# Designing a minibinder against a Paenibacillus pyridoxamine 5'-phosphate oxidase-like protein

The target is a pyridoxamine 5'-phosphate oxidase-like domain-containing protein from Paenibacillus, or possibly one domain of it.

Target sequence: MDYKNEFYHTLDKTNEIALATAVAGLPNVRIVNFCYDASKPGILYFATDRENQKVAEFAQNNNVAFTTVPSDGSSVPHARSNHAVVHKSRYTIEEIKELFIQKNPGYDETLAAIGDTLDVFEIHIKDVFVIVDYKTAGPVSFEV

Starting binder sequence: GAVEEIKRLLKKLEEYDGDPAFKERVDRKLRRLLDFAKNNPGFQLKGVLNPYEDVERFIELIQ

The predicted pose of the binder on its target:
Amino acid sequence: MDYKNEFYHTLDKTNEIALATAVAGLPNVRIVNFCYDASKPGILYFATDRENQKVAEFAQNNNVAFTTVPSDGSSVPHARSNHAVVHKSRYTIEEIKELFIQKNPGYDETLAAIGDTLDVFEIHIKDVFVIVDYKTAGPVSFEV
Amino acid sequence: GAVEEIKRLLKKLEEYDGDPAFKERVDRKLRRLLDFAKNNPGFQLKGVLNPYEDVERFIELIQ
């Protein structure tokens, strides 16, 4: 089983992740829409309003966890990680918007409404666990 | 539609007695969305809730 390929197949089946943060032992979690660039393995992008509480949380503790959120209510396949870090991307939303539009139906209207308030963030995955079905699961490492 | 929903949220925000900085951010963001919704028929709030967390959090608080 090539679990790296299964990870990206899983990402292609959904457009949302639940992204968890923790500050001083207090966890928080929310949904974000994401995209990825196939030429940059182990990186997920999301955009959020630069004034959001989650941005202040990242600045205090950049360790994050996430799980994919299946769009059809099924529990498999999914992928999860508690070994990833987040930081602000050097890309502006305008520079990367086509990846977001391709991945997320209706994102062009989101950009029209609030795009100039958005900063782009990168999740750099160190490892992720992929659950293909109840019999088939395995890890992926993006560390060198 | 979205215009009526945003106006309802702004009325509810007048009753909010919590953090004034949060209230200010939500008010400013809802008024921005109101202006956009008036000029863009078919706009739906759900399309901005994930990236516009202050508005999402306010909607959750008033359920």

All structures and outcomes described here are computed predictions, and binding has not been measured.

## The third helix and its flanks

The first design makes the mutation V48I in the binder's third helix, and the modelled interface deteriorates. Binder Val48 rests against Thr110 and Ile114 on a target helix, and isoleucine meets the same residues. Its extra carbon finds no new partner, which suggests that valine already fills the available space. The starting binder remains the parent sequence, the one on which further mutations are made.

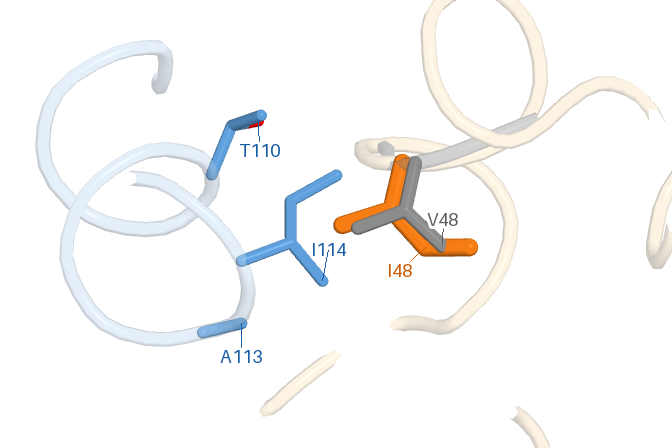
V48I beside target Thr110, Ala113 and Ile114, with the old side chain in gray, the new one in orange and the target's residues in blue. Dashes in these pictures mark polar contacts in a single prediction; some don't hold up in repeat predictions, and the text doesn't count them.

With G42R and D54R together, the modelled interface deteriorates sharply. In the parent sequence, loop residue Gly42 only grazes target Glu109, while Asp54, in the fourth helix, lies near the like charge of target Asp49. Arginines might seem to suit these acidic neighbours, but the mutant cannot be placed reliably on the target. There are therefore no new contacts to interpret, and neither mutation can be blamed alone. Both are dropped.

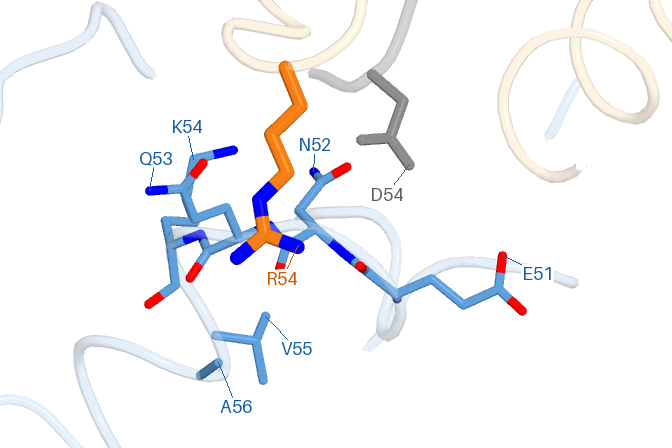
D54R, with the variant overlaid on the parent's pose, near target Glu51, Asn52, Gln53 and Lys54.

The next design pairs Q44H with P51H, and the modelled interface improves. Binder position 44, in the loop, just brushes target Glu109 before and after. In the third helix, Pro51 hydrogen-bonds through its backbone to target Thr48, Asp49 and Asn52 and leans on Ile114. Histidine gives up the Thr48 bond, but adds a hydrogen bond to target Tyr107 and packs against Tyr107 and Leu118 as well as Ile114.

Elsewhere, binder Phe36 reaches target Glu109 and binder Tyr52 hydrogen-bonds to target Thr117, although binder Asp54 now lies near another acid, target Glu51. The contacts point toward His51 as the useful change, but this design does not separate the mutations. Both enter the parent sequence.

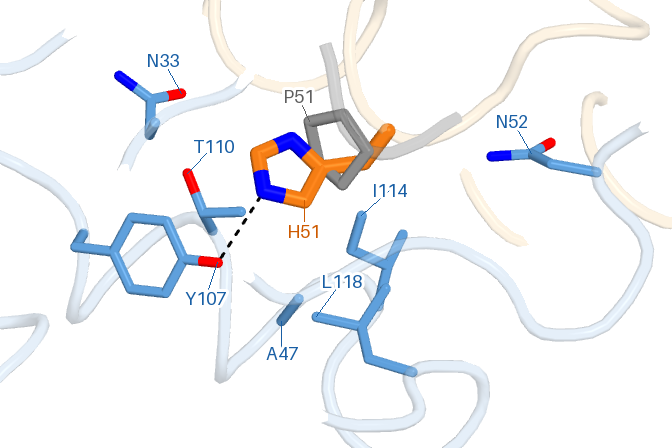
P51H among target Asn33, Asn52, Tyr107, Ile114 and Leu118.

F43Y adds a hydroxyl to a ring in the binder's loop, and the modelled interface deteriorates. Phe43 lies against target Glu109. Tyrosine also touches target Ala113, and binder Arg32 gains contact with target Ile114, but the backbone of binder Gly47 loses its hydrogen bond to target Thr110. That bond may be worth more than the added packing. Phe43 stays.

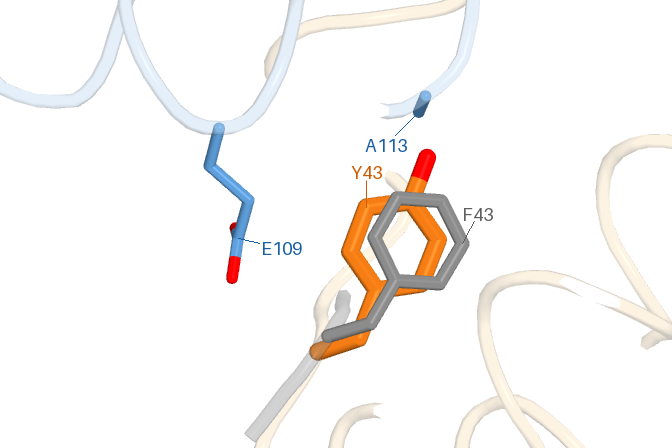
F43Y next to target Glu109 and Ala113.

When H51E replaces the histidine in the third helix, the modelled interface improves. The new binder Glu51, distinct from the target's own Glu51, keeps the backbone bonds to target Asp49 and Asn52 and the hydrogen bond to Tyr107. It adds a hydrogen bond to target Asn33 and lies against Tyr107, Thr110 and Leu118, leaving Ile114. Glutamate appears long enough to present its carboxylate to both the asparagine amide and the tyrosine hydroxyl. Although binder Tyr52 loses its hydrogen bond to target Thr117, the parent sequence now carries Glu51 along with His44.

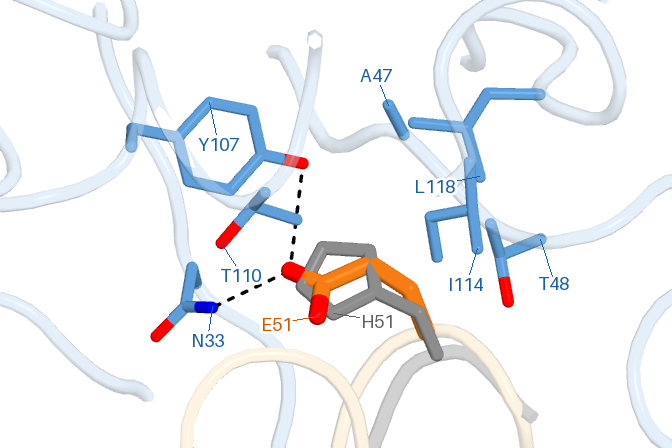
H51E surrounded by target Asn33, Tyr107, Thr110 and Leu118.

The mutation V48Q makes the modelled interface deteriorate. Glutamine hydrogen-bonds to target Thr110 but loses valine's contact with Ile114. Binder Phe36 also parts from target Glu109, and binder Tyr52 from target Thr117. A new polar bond seems a poor exchange for nonpolar packing here, and together with V48I this argues for a compact hydrophobic residue. Valine is retained.

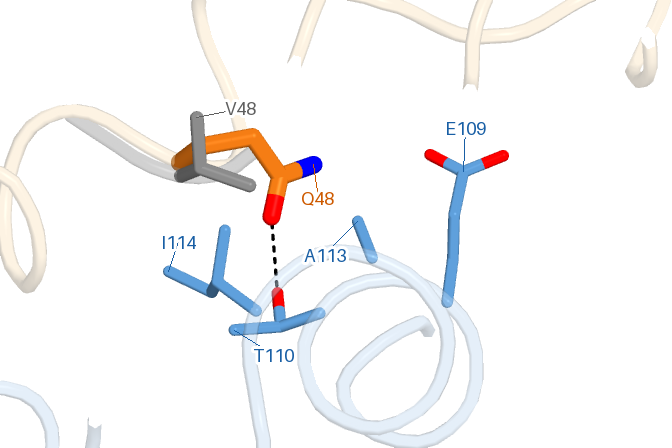
V48Q facing target Glu109, Thr110, Ala113 and Ile114.

E51P restores the original proline, and the modelled interface deteriorates. Proline recovers its backbone bond to target Thr48 and its contact with Ile114, but its ring cannot hydrogen-bond to Asn33 or Tyr107. Since His44 is present in both designs, this comparison isolates the advantage of glutamate over proline. The parent sequence keeps Glu51.

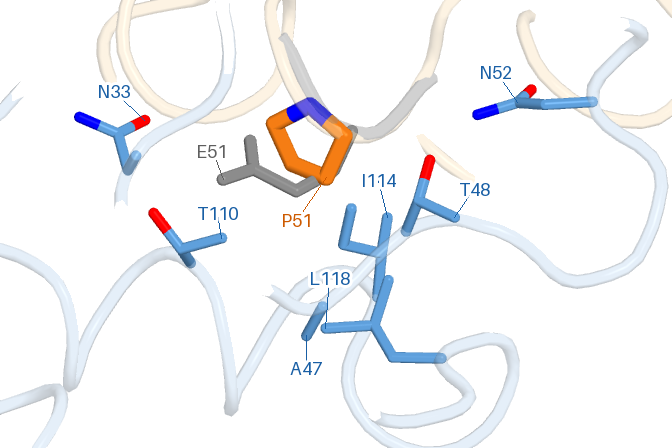
E51P near target Asn33, Thr48, Asn52 and Ile114.

## The fourth helix and the loop

Combining E53K and D54N in the fourth helix causes the modelled interface to deteriorate greatly. Binder Glu53 forms a salt bridge with target Lys54, hydrogen-bonds to that residue's backbone and rests on target Asn52 and Gln53. Lysine instead lies along target Arg30 and bonds to the backbone of Ile31.

Asn54 removes the like-charge pairing with target Asp49 and Glu51 but makes little contact, and binder Glu51 loses its backbone bond to target Asn52. Reversing a charge beside target Lys54 is a plausible cause, though the two mutations are not tested separately. Neither is kept.

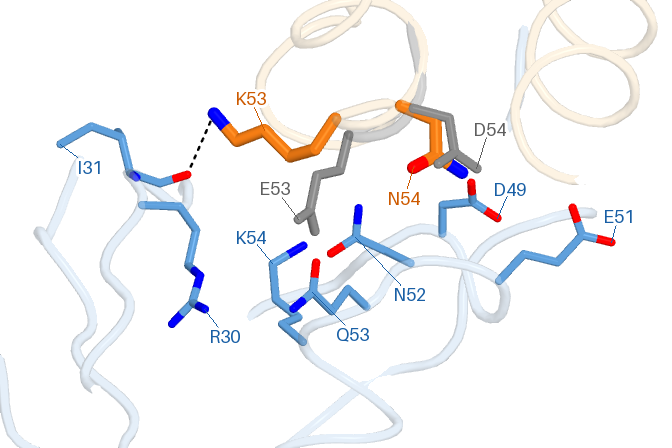
E53K and D54N with target Arg30, Ile31, Asp49, Glu51, Asn52 and Lys54.

The modelled interface deteriorates steeply with F43N. The small polar side chain scarcely reaches target Glu109, against which the phenyl ring lies in the parent. Losses also spread: binder Phe36 leaves target Glu109, binder Gly47 loses its bond to target Thr110, and binder Asn50 loses its bond to target Asn33. Both replacements of Phe43 break the Gly47 bond, so phenylalanine may help position the start of the third helix. It remains in the parent sequence.

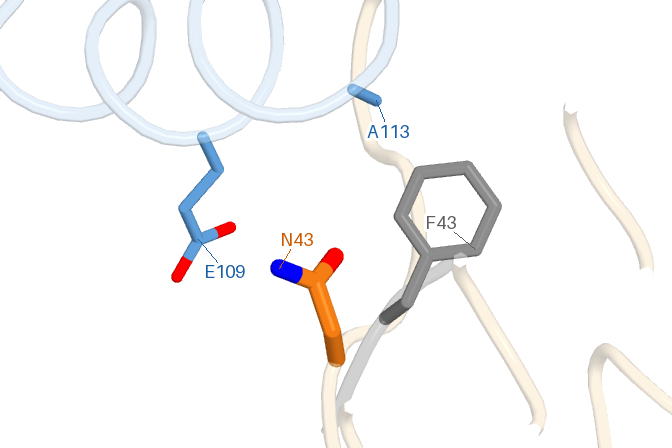
F43N beside target Glu109 and Ala113.

## The second helix and its neighbours at the interface

F36Y leaves the modelled interface essentially unchanged. From the binder's second helix, either ring covers target Glu109, Ala112 and Ala113. The hydroxyl seems to be accommodated without contributing anything, and the parent sequence keeps Phe36.

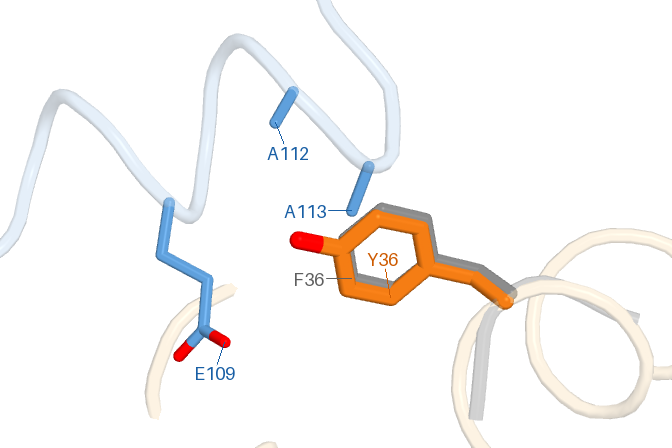
F36Y against target Glu109, Ala112 and Ala113.

With R25A, the modelled interface deteriorates. Binder Arg25 lies against target Glu51, whereas alanine makes no lasting contact. Binder Lys29 also loses its salt bridge to that glutamate, and contacts gained by binder Glu51 and Tyr52 do not compensate. Arg25 probably helps hold the basic face of the second helix against this acidic target loop, and it is retained.

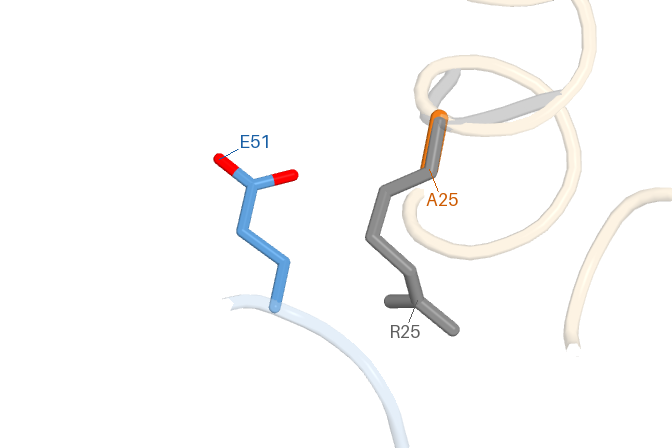
R25A opposite target Glu51.

A design carrying F36I and Y52L shows a large deterioration of the modelled interface. Binder Ile36 keeps target Ala113 but loses Glu109 and Ala112. Leu52, between the binder's third and fourth helices, keeps target Asp49 and Ile114 but loses Thr117. Both aliphatic residues apparently cover less of the target than the rings they replace, though their separate costs are unknown. The parent sequence stands.

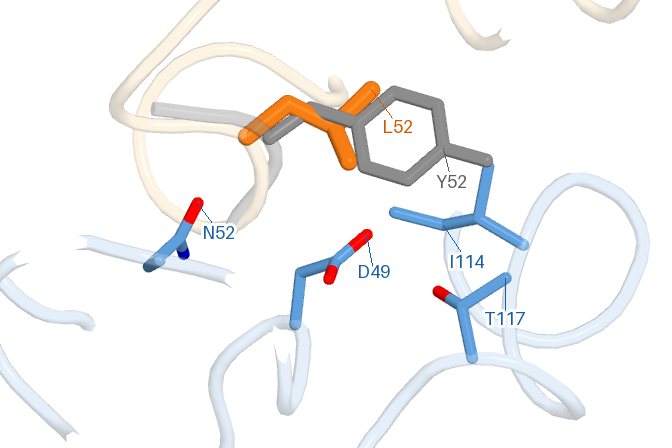
Y52L among target Asp49, Asn52, Ile114 and Thr117.

## The site between target Asn33 and Tyr107

R28K and E51S are introduced together, and the modelled interface deteriorates severely. Binder Lys28 preserves the salt bridge that arginine makes with target Glu51. Binder Ser51 bonds to the backbone of target Ala47, but loses the hydrogen bonds to Asn33 and Tyr107 and all of glutamate's packing. Binder Arg25 also slips off target Glu51. The clearest losses are at binder position 51, but this design alone cannot apportion the effect. Both mutations are discarded.

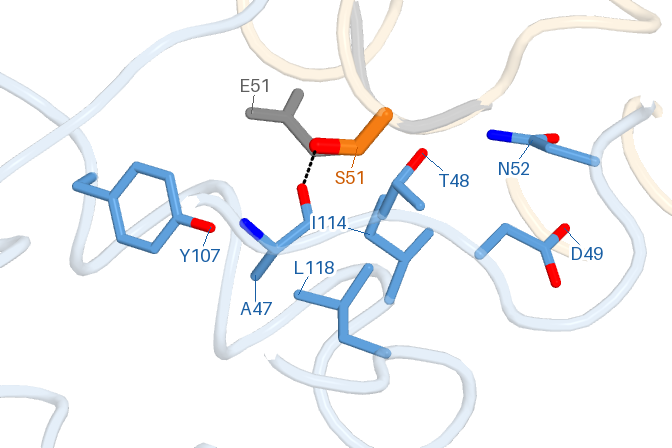
E51S, in the design that also carries R28K, near target Ala47, Asp49, Asn52 and Tyr107.

E51D shortens the binder's side chain by one carbon, and the modelled interface deteriorates sharply. Aspartate keeps the charge, the backbone bonds and the hydrogen bond to target Tyr107, but no longer reaches Asn33, Thr110 or Leu118. A negative charge thus appears insufficient without the length to place it. Glutamate stays.

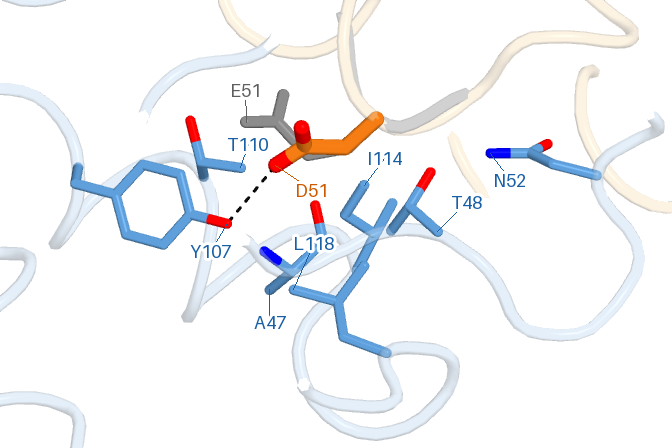
E51D with target Tyr107, Thr110, Ile114 and Leu118.

Under E51T, the modelled interface deteriorates greatly. Threonine retains the backbone bonds and nestles against target Thr48, Ile114 and Leu118, but bonds to neither Asn33 nor Tyr107. Packing by a short, branched residue seems unable to replace those polar links, and the mutation is dropped.

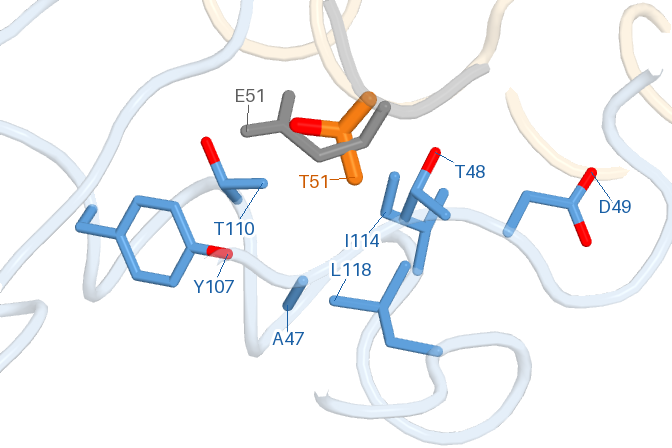
E51T beside target Thr48, Tyr107, Ile114 and Leu118.

E51S on its own makes the modelled interface deteriorate, though less than it does with R28K. Serine again trades glutamate's side-chain contacts for a bond to the backbone of target Ala47, and binder Arg25 again leaves target Glu51. The comparison suggests that R28K has a cost of its own, at least alongside Ser51, despite keeping its salt bridge. The contacts do not clearly explain why serine is less damaging than aspartate or threonine. The parent sequence is unchanged.

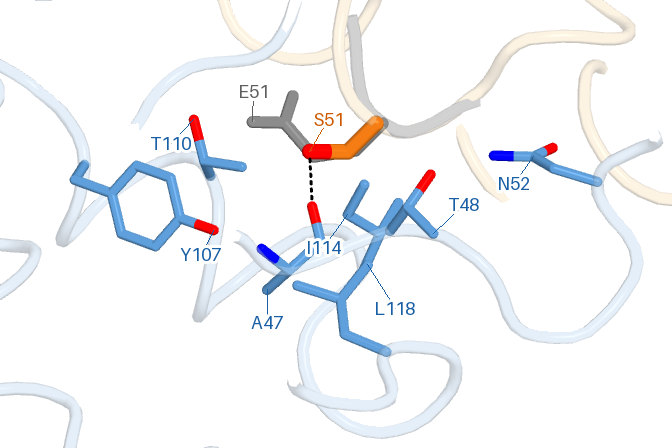
E51S near target Ala47, Thr48, Asn52 and Tyr107.

## The arginines of the flanking helices

When R28W is paired with H44Y, the modelled interface deteriorates. Binder Trp28 settles against target Thr117 and forfeits arginine's salt bridge to target Glu51, while binder Tyr44 gains a backbone hydrogen bond to target Glu109. The lost charge pair may outweigh these gains, which would agree with the apparent preference for arginine over lysine, but neither mutation is isolated. Neither is carried forward.

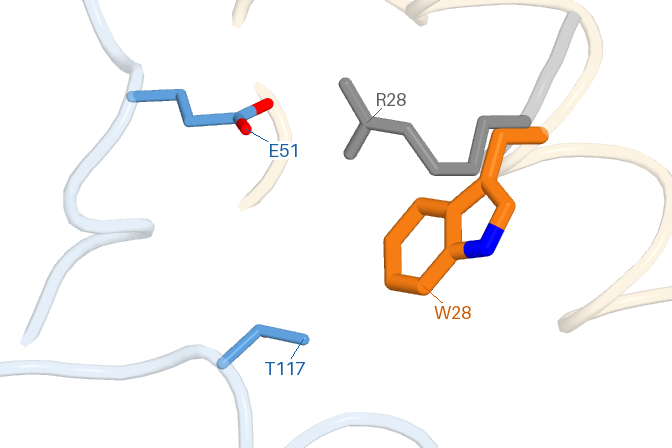
R28W with target Glu51 and Thr117.

R57E reverses a charge in the fourth helix, and the modelled interface stays about the same. Binder Arg57 only skims target Gln53 in the parent, and glutamate has no persistent partner. This position seems to lie at the margin, where charge matters little. The parent sequence keeps Arg57.

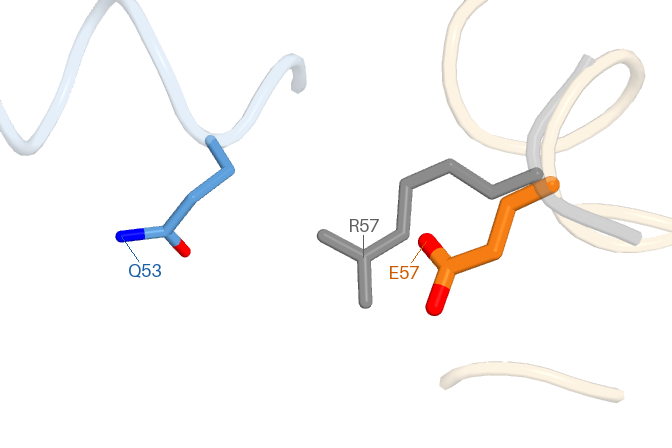
R57E near target Gln53.

## The interface as a whole

The best design is the one produced by H51E. It differs from the starting binder by Q44H and P51E, and its modelled interface is both improved and confidently predicted.

Final binder sequence: GAVEEIKRLLKKLEEYDGDPAFKERVDRKLRRLLDFAKNNPGFHLKGVLNEYEDVERFIELIQ

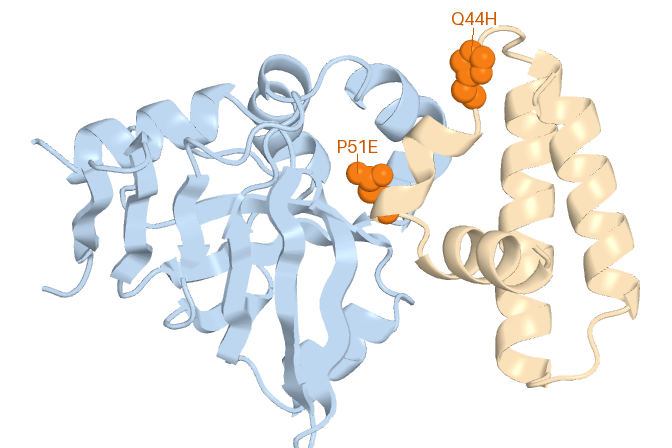
The whole final complex, with the target in pale blue, the binder in pale orange and the side chains changed by Q44H and P51E as orange spheres.

The predictions favor a binder anchored by its third helix, with glutamate at position 51. Its backbone bonds to target Asp49 and Asn52, while its side chain reaches both Asn33 and Tyr107, which none of the alternatives tried achieves. Beside it, compact, nonpolar Val48 is preferred to isoleucine or glutamine against target Thr110 and Ile114. Binder Gly47 and Asn50 supply further hydrogen bonds, although neither is varied.

Around this anchor, the predictions favor phenylalanine at binder position 43 and, on the evidence of a paired change, aromatic rings at 36 and 52. They also favor complementary charges: binder Arg25, Arg28 and Lys29 facing the acidic patch of target Asp49 and Glu51, binder Arg32 facing target Asp116, and binder Glu53 facing target Lys54. Binder position 36 accepts tyrosine and position 57 accepts a reversed charge, while the separate value of His44 is unknown.

In the models, the changes to avoid are shortening binder Glu51, enlarging Val48, replacing Phe43 and trimming Arg25. Relieving the like-charge contact at binder Asp54 is not shown to help, since both designs that alter it, each with a second mutation, deteriorate sharply.